# Fitting a helical minibinder to a TNase-like protein

A site that mixes charged side chains with exposed nonpolar ones poses a chemical problem: a binder has to cover the greasy patches without leaving nearby charges cut off from both water and a partner. The target here, a TNase-like domain-containing protein from Pseudomonadaceae, presents such a surface, built mostly from helices.

Target sequence: MRRILSILLLSLSGAALAHEQCRVSAIDSGDRLTCRGDDGLSRSIHLRGIEAPDEPFAQRARETLQRLALGRTASLRAAQRQADGTLRAAVWVEPADCPGCGQTLDAGRALLSVGLARWRSADEQDAEEQGQYAFEEQEARARRIGLWRAP

The starting design is a 64-residue minibinder that meets the target with two helices.

Starting sequence: SLEEARQEALDIYIDRFLNFVEQLKKKYSDASEEKIKEKVEKERQFYKAIFILLWEIVKDELLQ

This is the structural model for those sequences.
């Protein structure tokens, strides 16, 4: 029942929240960041579909998310408010190698691709995002990239 | 060496991109060639960004 109400609330305001913009002001961990909206309010964001690794890779995961996102304007996609007030969302940023391209880089997918996150398949994702995240984790694992190099 | 590490990272991401394109073609076998090219271009941009990210990580590790 709570999950159904959350879906209905998201559906009712989905267009207003689908492309929410905010400026990333802090990287709190490899899967969490703080983002300041145009309304002046800060939002605590958990990147949808990923879980940061434990040490010894936790610091690198945080630093990598920092390279991707800190100080940049992010587009939050399909944000879902959690019980603790955190927003669970896909975080899209402009790639450093493509100025002017817009926010075309999914930071969570990027972390999976370089082996610095695990896919959290229990998160609610559409079929395309789910397939992309599964593929990136599978390939990183198969090639022993990042956290997949360690026993 | 630094150049060997860079080439290895590049080879990995080229191979992953090609593998993904093959899966994409199978999944959308009925789609128009134009739609397939659009999807392939988006994936090319993603994997280019990933190569650059991986290269920066490896470069930092080697220069410590």
């Amino acid at each position: 029942m709570r999950r159904i109400l959350s879906i209905l609330l998201l559906s009712l305001s989905g267009a207003a929240l689908a492309h929410e913009q905010c400026r990333v002001s802090a990287i709190d961990s490899g899967d969490r960041l703080t983002c300041r909206g145009d309304d002046g309010l800060s939002r605590s964001i958990h990147l949808r579909g990923i879980e940061a690794p434990d040490e010894p890779f936790a610091q690198r995961a945080r630093e990598t998310l920092q390279r991707l996102a800190l100080g940049r304007t992010a587009s939050l996609r399909a944000a879902q408010r959690q019980a603790d007030g955190t927003l669970r969302a896909a975080v899209w940023v402009e790639p450093a190698d493509c100025p002017g391209c817009g926010q075309t880089l999914d930071a969570g997918r990027a972390l999976l691709s370089v082996g610095l996150a695990r896919w959290r398949s229990a998160d609610e994702q559409d079929a395309e995002e789910q397939g992309q995240y599964a593929f990136e984790e599978q390939e990183a694992r198969a090639r022993r990239i990042g956290l997949w190099r360690a026993p | 060496s630094l150049e060997e590490a860079r080439q290895e990272a590049l080879d990995i991401y080229i191979d992953r991109f090609l593998n993904f394109v093959e899966q994409l073609k199978k999944k959308y076998s009925d789609a128009s060639e134009e739609k397939i090219k659009e999807k392939v271009e988006k994936e090319r941009q993603f994997y280019k960004a990933i190569f650059i990210l991986l290269w920066e990580i490896v470069k930092d590790e080697l220069l410590q």

All structures and binding effects described here come from a computational model, and none is measured. Each step makes one or more changes to the best design so far and is judged against it.

## The contact faces of both helices

The first step combines R16F, L53H and E56W, and is predicted to be deleterious. On binder helix 1, R16 hydrogen-bonds to target S113 and forms a salt bridge with target E136. Phenylalanine can do neither, and rests against target E139, R143 and I145. On helix 2, L53 lies among target T64, L68 and V114, whereas the more polar histidine keeps L68 and trades the others for R67. Binder position 56 only grazes target R67 in either form. Lost polar bonds and poorer nonpolar packing are both plausible causes, and the starting design is retained.

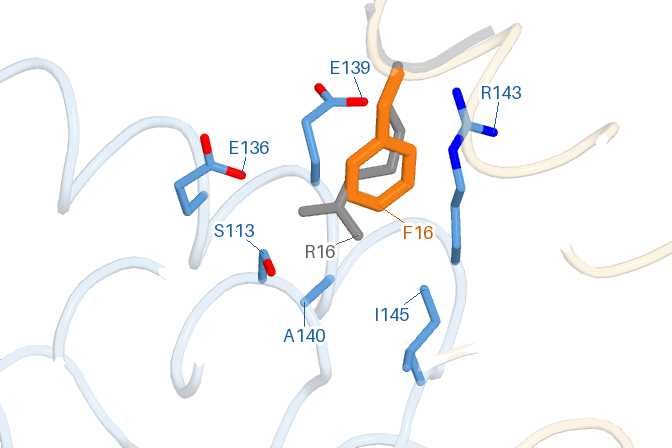
R16F, with the old side chain in gray, the new one in orange, and target residues including S113, E136, E139 and R143 in blue. The close-ups each come from a single predicted structure, whose polar contacts are dashed; the text follows the consensus of the predictions, so the two can differ.

With F20D, F46I and I50P together, the binder is far less likely to bind, by the model. In the starting design, F20 touches target F135, F46 spreads across target L105, R109, A110, S113 and E136, and I50 meets target A110 and S113. The variant cannot be placed reliably, so its contacts are unknown. A new charge, a smaller side chain and a helix-breaking proline could each do harm, and all are dropped.

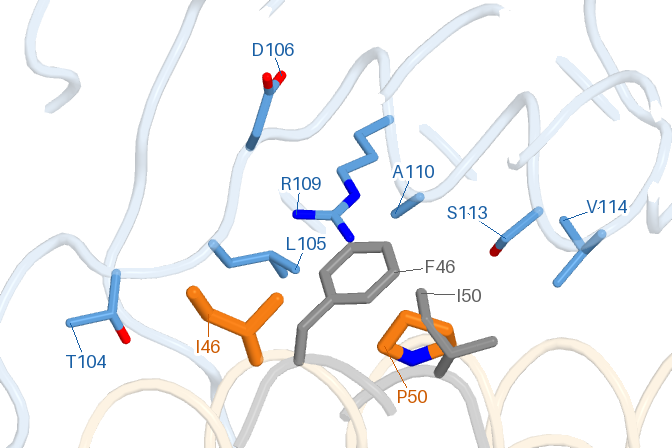
F46I and I50P, with target residues including L105, R109, A110 and S113.

## Along helix 2

Q45R outperforms the starting design in silico and becomes the best design so far. Neither glutamine nor arginine holds a steady contact with the target in this comparison. Elsewhere, binder F20 gains contact with target Q132, and binder L54 and I57 settle against target V114. That added packing may help, although no direct contact explains how the change brings it about.

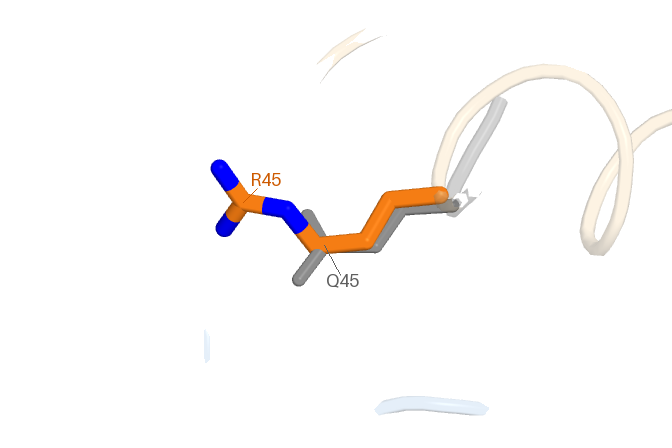
Q45R, with no target residue near enough to be drawn.

E61F is predicted to be deleterious and is not kept. Near the end of helix 2, the binder's glutamate forms salt bridges with target R60 and R149. Phenylalanine finds contacts of its own, with target F57, G146 and R149, but cannot offset a positive charge. The likely lesson is that charge pairing is worth more beside these arginines than added nonpolar surface.

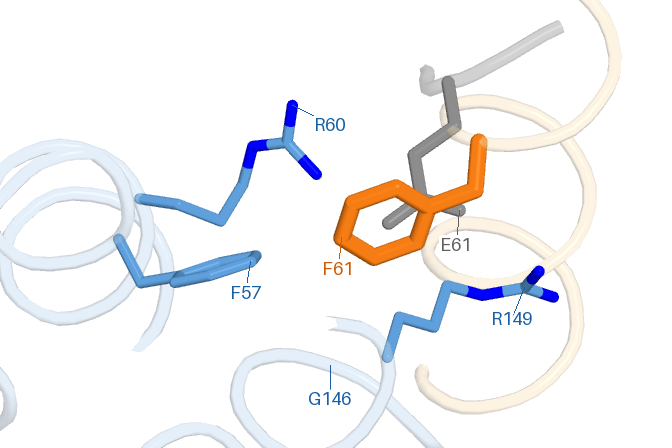
E61F, with the old binder laid onto the new pose, beside target F57, R60, G146 and R149.

The next change, Y47N, underperforms by a wide margin in silico. The binder's tyrosine both leans on target E136 and hydrogen-bonds to it. Asparagine can also donate hydrogen bonds, but it is much shorter and makes no lasting contact here. Binder R16 loses its hydrogen bonds to the target backbone too, and binder E43 ends up near the like-charged target E136. Reach appears to matter at this position, and the tyrosine stays.

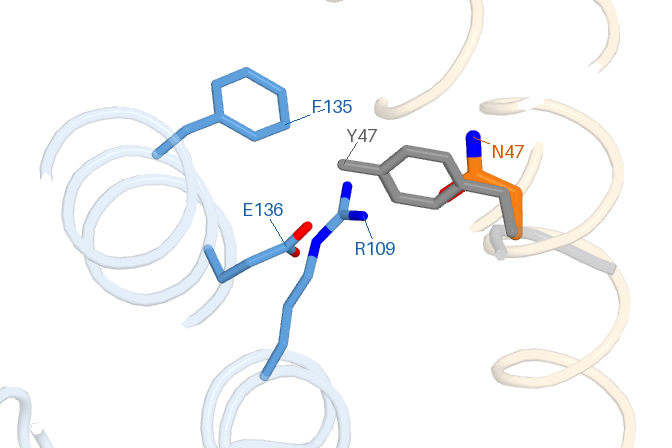
Y47N, with target R109, F135 and E136.

## Helix 1 and the nearby stretch of helix 2

Y13M is predicted to be strongly beneficial, and it joins Q45R in the best design so far. Although Y13 hydrogen-bonds to the backbone of target S113 in the starting design, it has no steady contact by this stage, and methionine has none either. Around it, binder I12 gains contact with target R143, binder R16 shifts toward target F135 and out of its like-charge encounter with R143, and binder K39 pairs with target E128. The benefit therefore seems indirect, perhaps because a flexible side chain lets the helices sit differently.

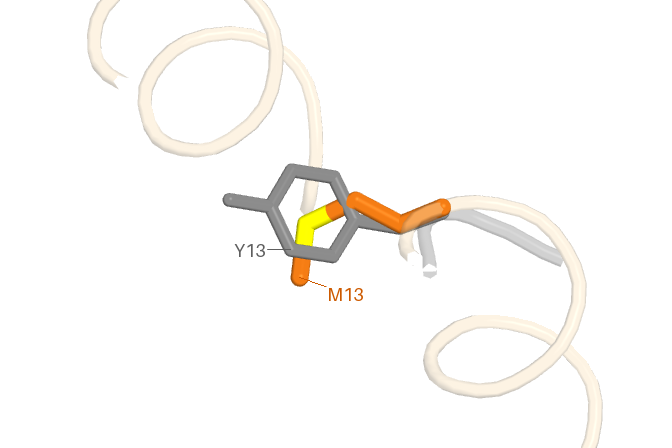
Y13M, with no target residue close enough to show.

By the model, E43Y makes the binder far less likely to bind. The binder's glutamate forms a salt bridge with target R109. Tyrosine lies against target R109 and Q132 and hydrogen-bonds to Q132, but the charge pair is gone, as are the contacts of binder I12 with target R143 and I145. A new hydrogen bond apparently does not repay those losses, so E43 remains.

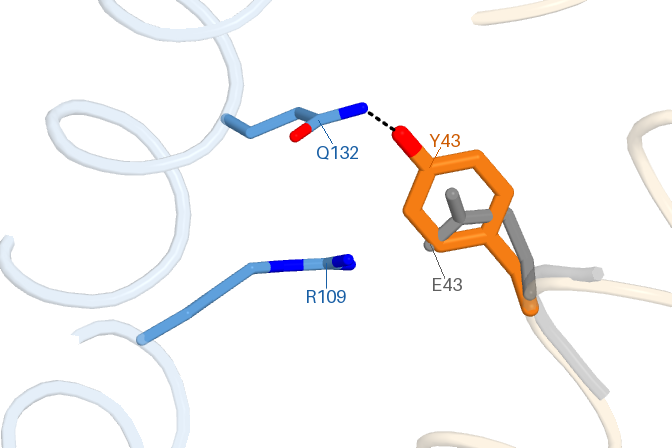
E43Y, with target R109 and Q132.

On helix 1, N19Y underperforms the best design so far in silico. Asparagine and tyrosine both touch target F135, so the larger ring brings no new partner. Contacts elsewhere are both gained and lost, including the loss of a salt bridge between binder R45 and target D97, and they offer no clear explanation. The change is set aside.

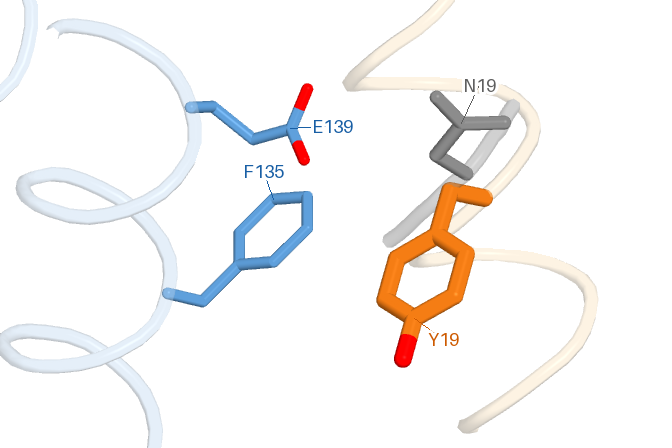
N19Y, with target F135 and E139.

R45Q, which restores the starting residue, is predicted to be neutral. In the best design so far, R45 pairs with D97 and touches C98 in a target loop, and glutamine gives up both contacts at no evident cost. Arginine is retained, but its earlier advantage seems to depend on the rest of the sequence. A salt bridge in a modelled structure is not necessarily an important one.

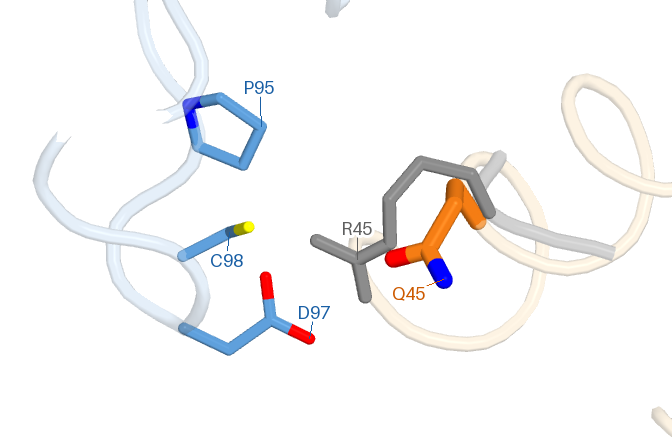
R45Q, with target P95, D97 and C98.

F20Y performs about as well in silico as the best design so far. Either ring sits against target Q132 and F135, and the added hydroxyl gains no hydrogen bond to the target. The shared aromatic ring probably does the work, and F20 is left in place.

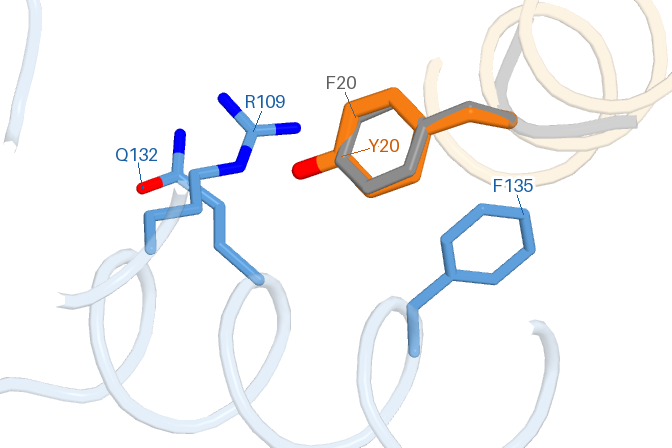
F20Y, with target R109, Q132 and F135.

## Around target S113 and E136

Combining K27I, F46M and Y47I is predicted to be strongly deleterious. Binder K27 only brushes target A127 and E128, and isoleucine there has no steady partner. Methionine at binder position 46 keeps target L105 and R109 and adds D106, but loses A110 and S113. Isoleucine at position 47 gives up both the hydrogen bond and the packing with target E136. The lost aromatics are the likeliest cause, consistent with Y47N, though this step cannot divide the blame. None of the changes is kept.

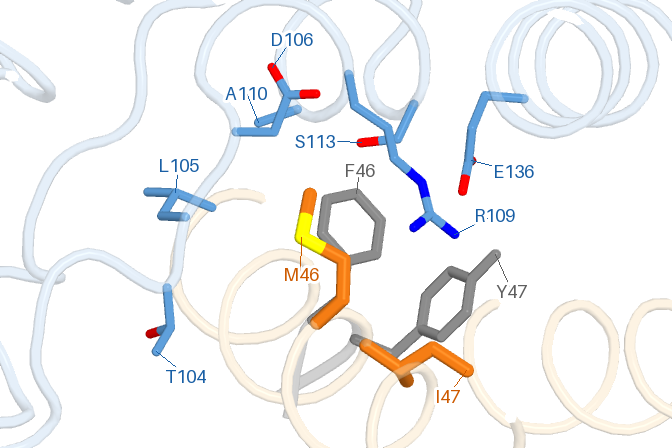
F46M and Y47I, with target residues including L105, R109, A110, S113 and E136.

The combination of R16M, Q23Y and I50A is more likely to bind, by the model, and all three changes carry forward. Methionine gives up the arginine's salt bridge with target E136 and lies along target S113, E139 and R143, without bringing a positive charge near R143. Binder Y23 rests on target F135, which glutamine only skimmed. Binder A50 loses the isoleucine's contact with target A110 and scarcely reaches the surface. Elsewhere, binder N19 gains a hydrogen bond to target E139, and binder K48 pairs with target D97. Better packing along helix 1 is a reasonable inference, but no single change can be credited.

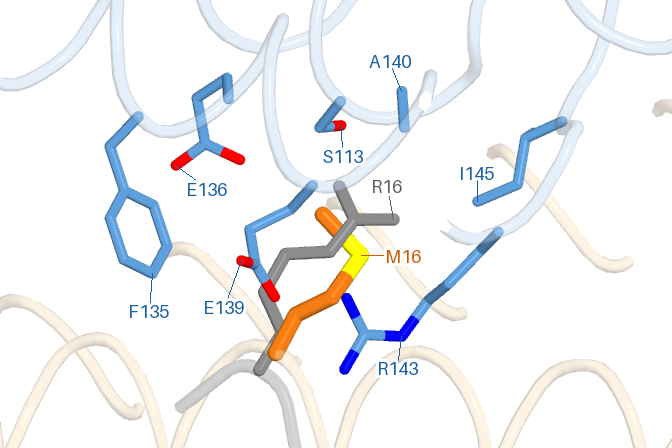
R16M, with target residues including S113, E136, E139 and R143.

F46V, made alone, sharply underperforms in silico and is discarded. The phenylalanine spans target L105, R109, A110, S113 and E136, while valine hardly reaches L105 and R109. Binder L53 and L54 also lose contact with target A110 and V114, respectively. This step isolates position 46, and suggests that a broad ring covers this patch in a way that a short, branched side chain cannot.

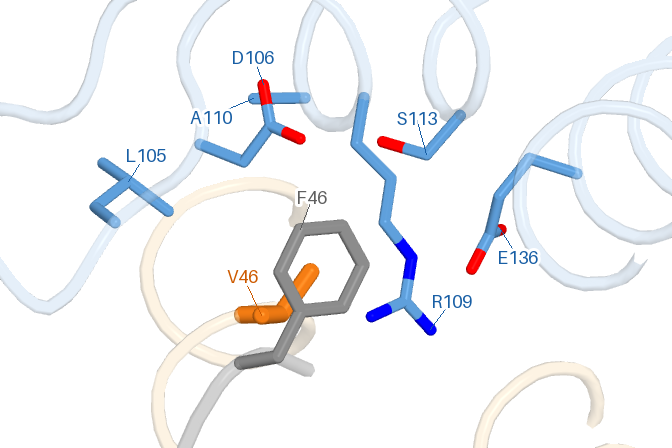
F46V, with target residues including L105, R109, A110 and S113.

## The rim of the interface

I52H is predicted to be neutral. Both side chains touch target D97, whose salt-bridge partner switches from binder K48 to binder R45. This target loop seems to accept more than one arrangement, and I52 stays.

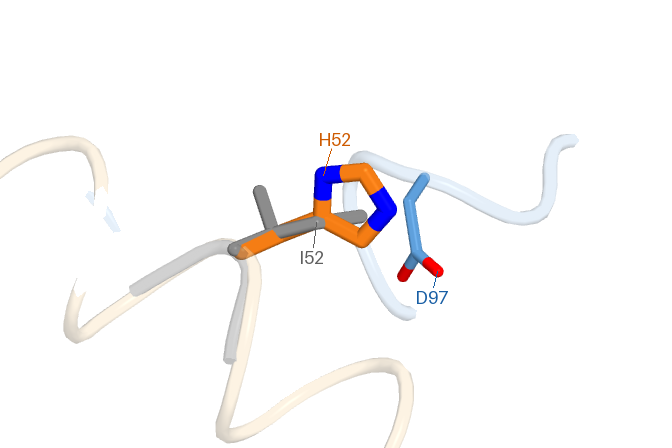
I52H, with target D97.

With L18E, the binder is about as likely to bind as before, by the model. Neither residue at this helix 1 position makes steady contact with the target, which probably explains why a new charge is tolerated. The change is not adopted.

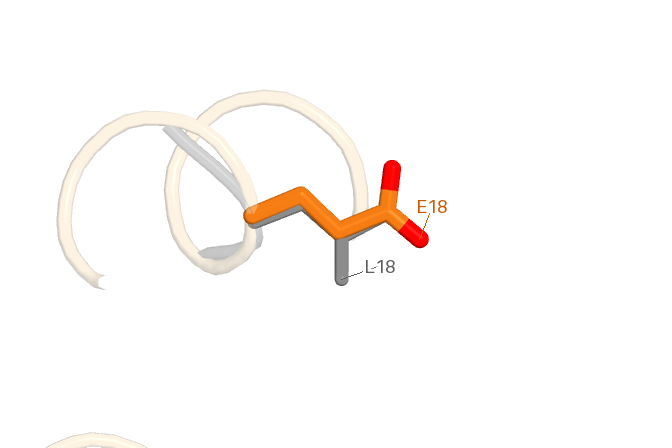
L18E, with no target residue near enough to appear.

E56D comes out level with the best design so far in silico. The shorter aspartate still touches target R67 but loses the glutamate's salt bridge to it. Binder D60 also pairs with R67 in the best design so far, which may make that bridge dispensable. E56 is retained.

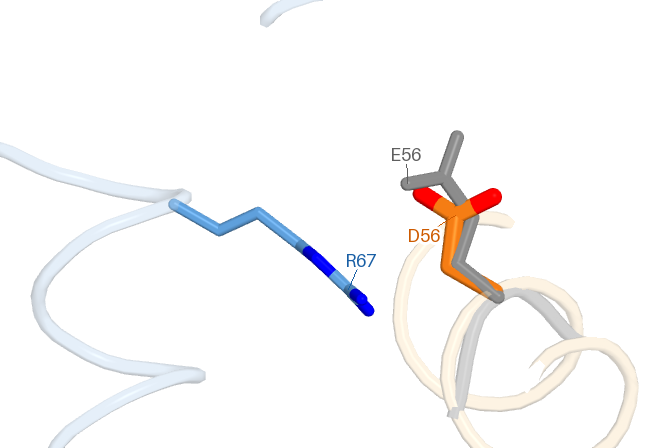
E56D, with target R67.

## The interface as a whole

The best design overall carries Y13M, R16M, Q23Y, Q45R and I50A. It far outperforms the starting design in silico, and its interface is predicted with confidence.

Final sequence: SLEEARQEALDIMIDMFLNFVEYLKKKYSDASEEKIKEKVEKERRFYKAAFILLWEIVKDELLQ

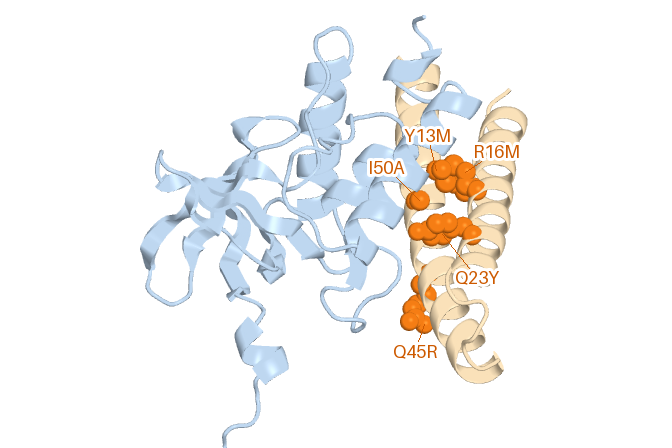
The final complex, with the target in pale blue, the binder in pale orange, and side chains that differ from the start as orange spheres.

The predictions favor a binder anchored by helix 2. Position 46 calls for a broad aromatic ring over target L105, R109, A110 and S113, position 47 for a tyrosine that reaches target E136, and position 43 for an acid facing target R109. Single replacements at each carry a large predicted cost. Farther along, glutamate is favored over phenylalanine at binder position 61, beside target R60 and R149, while nonpolar binder residues L53, L54 and I57 cover the patch around target V114.

On helix 1, the predictions favor methionine at position 13, apparently for indirect reasons, and accept phenylalanine or tyrosine at position 20 against target F135. Binder M16, Y23 and A50 are supported only as a set. Binder positions 18, 45, 52 and 56 tolerate the alternatives tried.

The model argues against shrinking the aromatics at binder positions 46 and 47, exchanging the acids at 43 or 61 for rings, and placing tyrosine at 19. Aspartate at 20, proline at 50 and histidine at 53 also deserve caution, though each appears only within an unfavorable combination.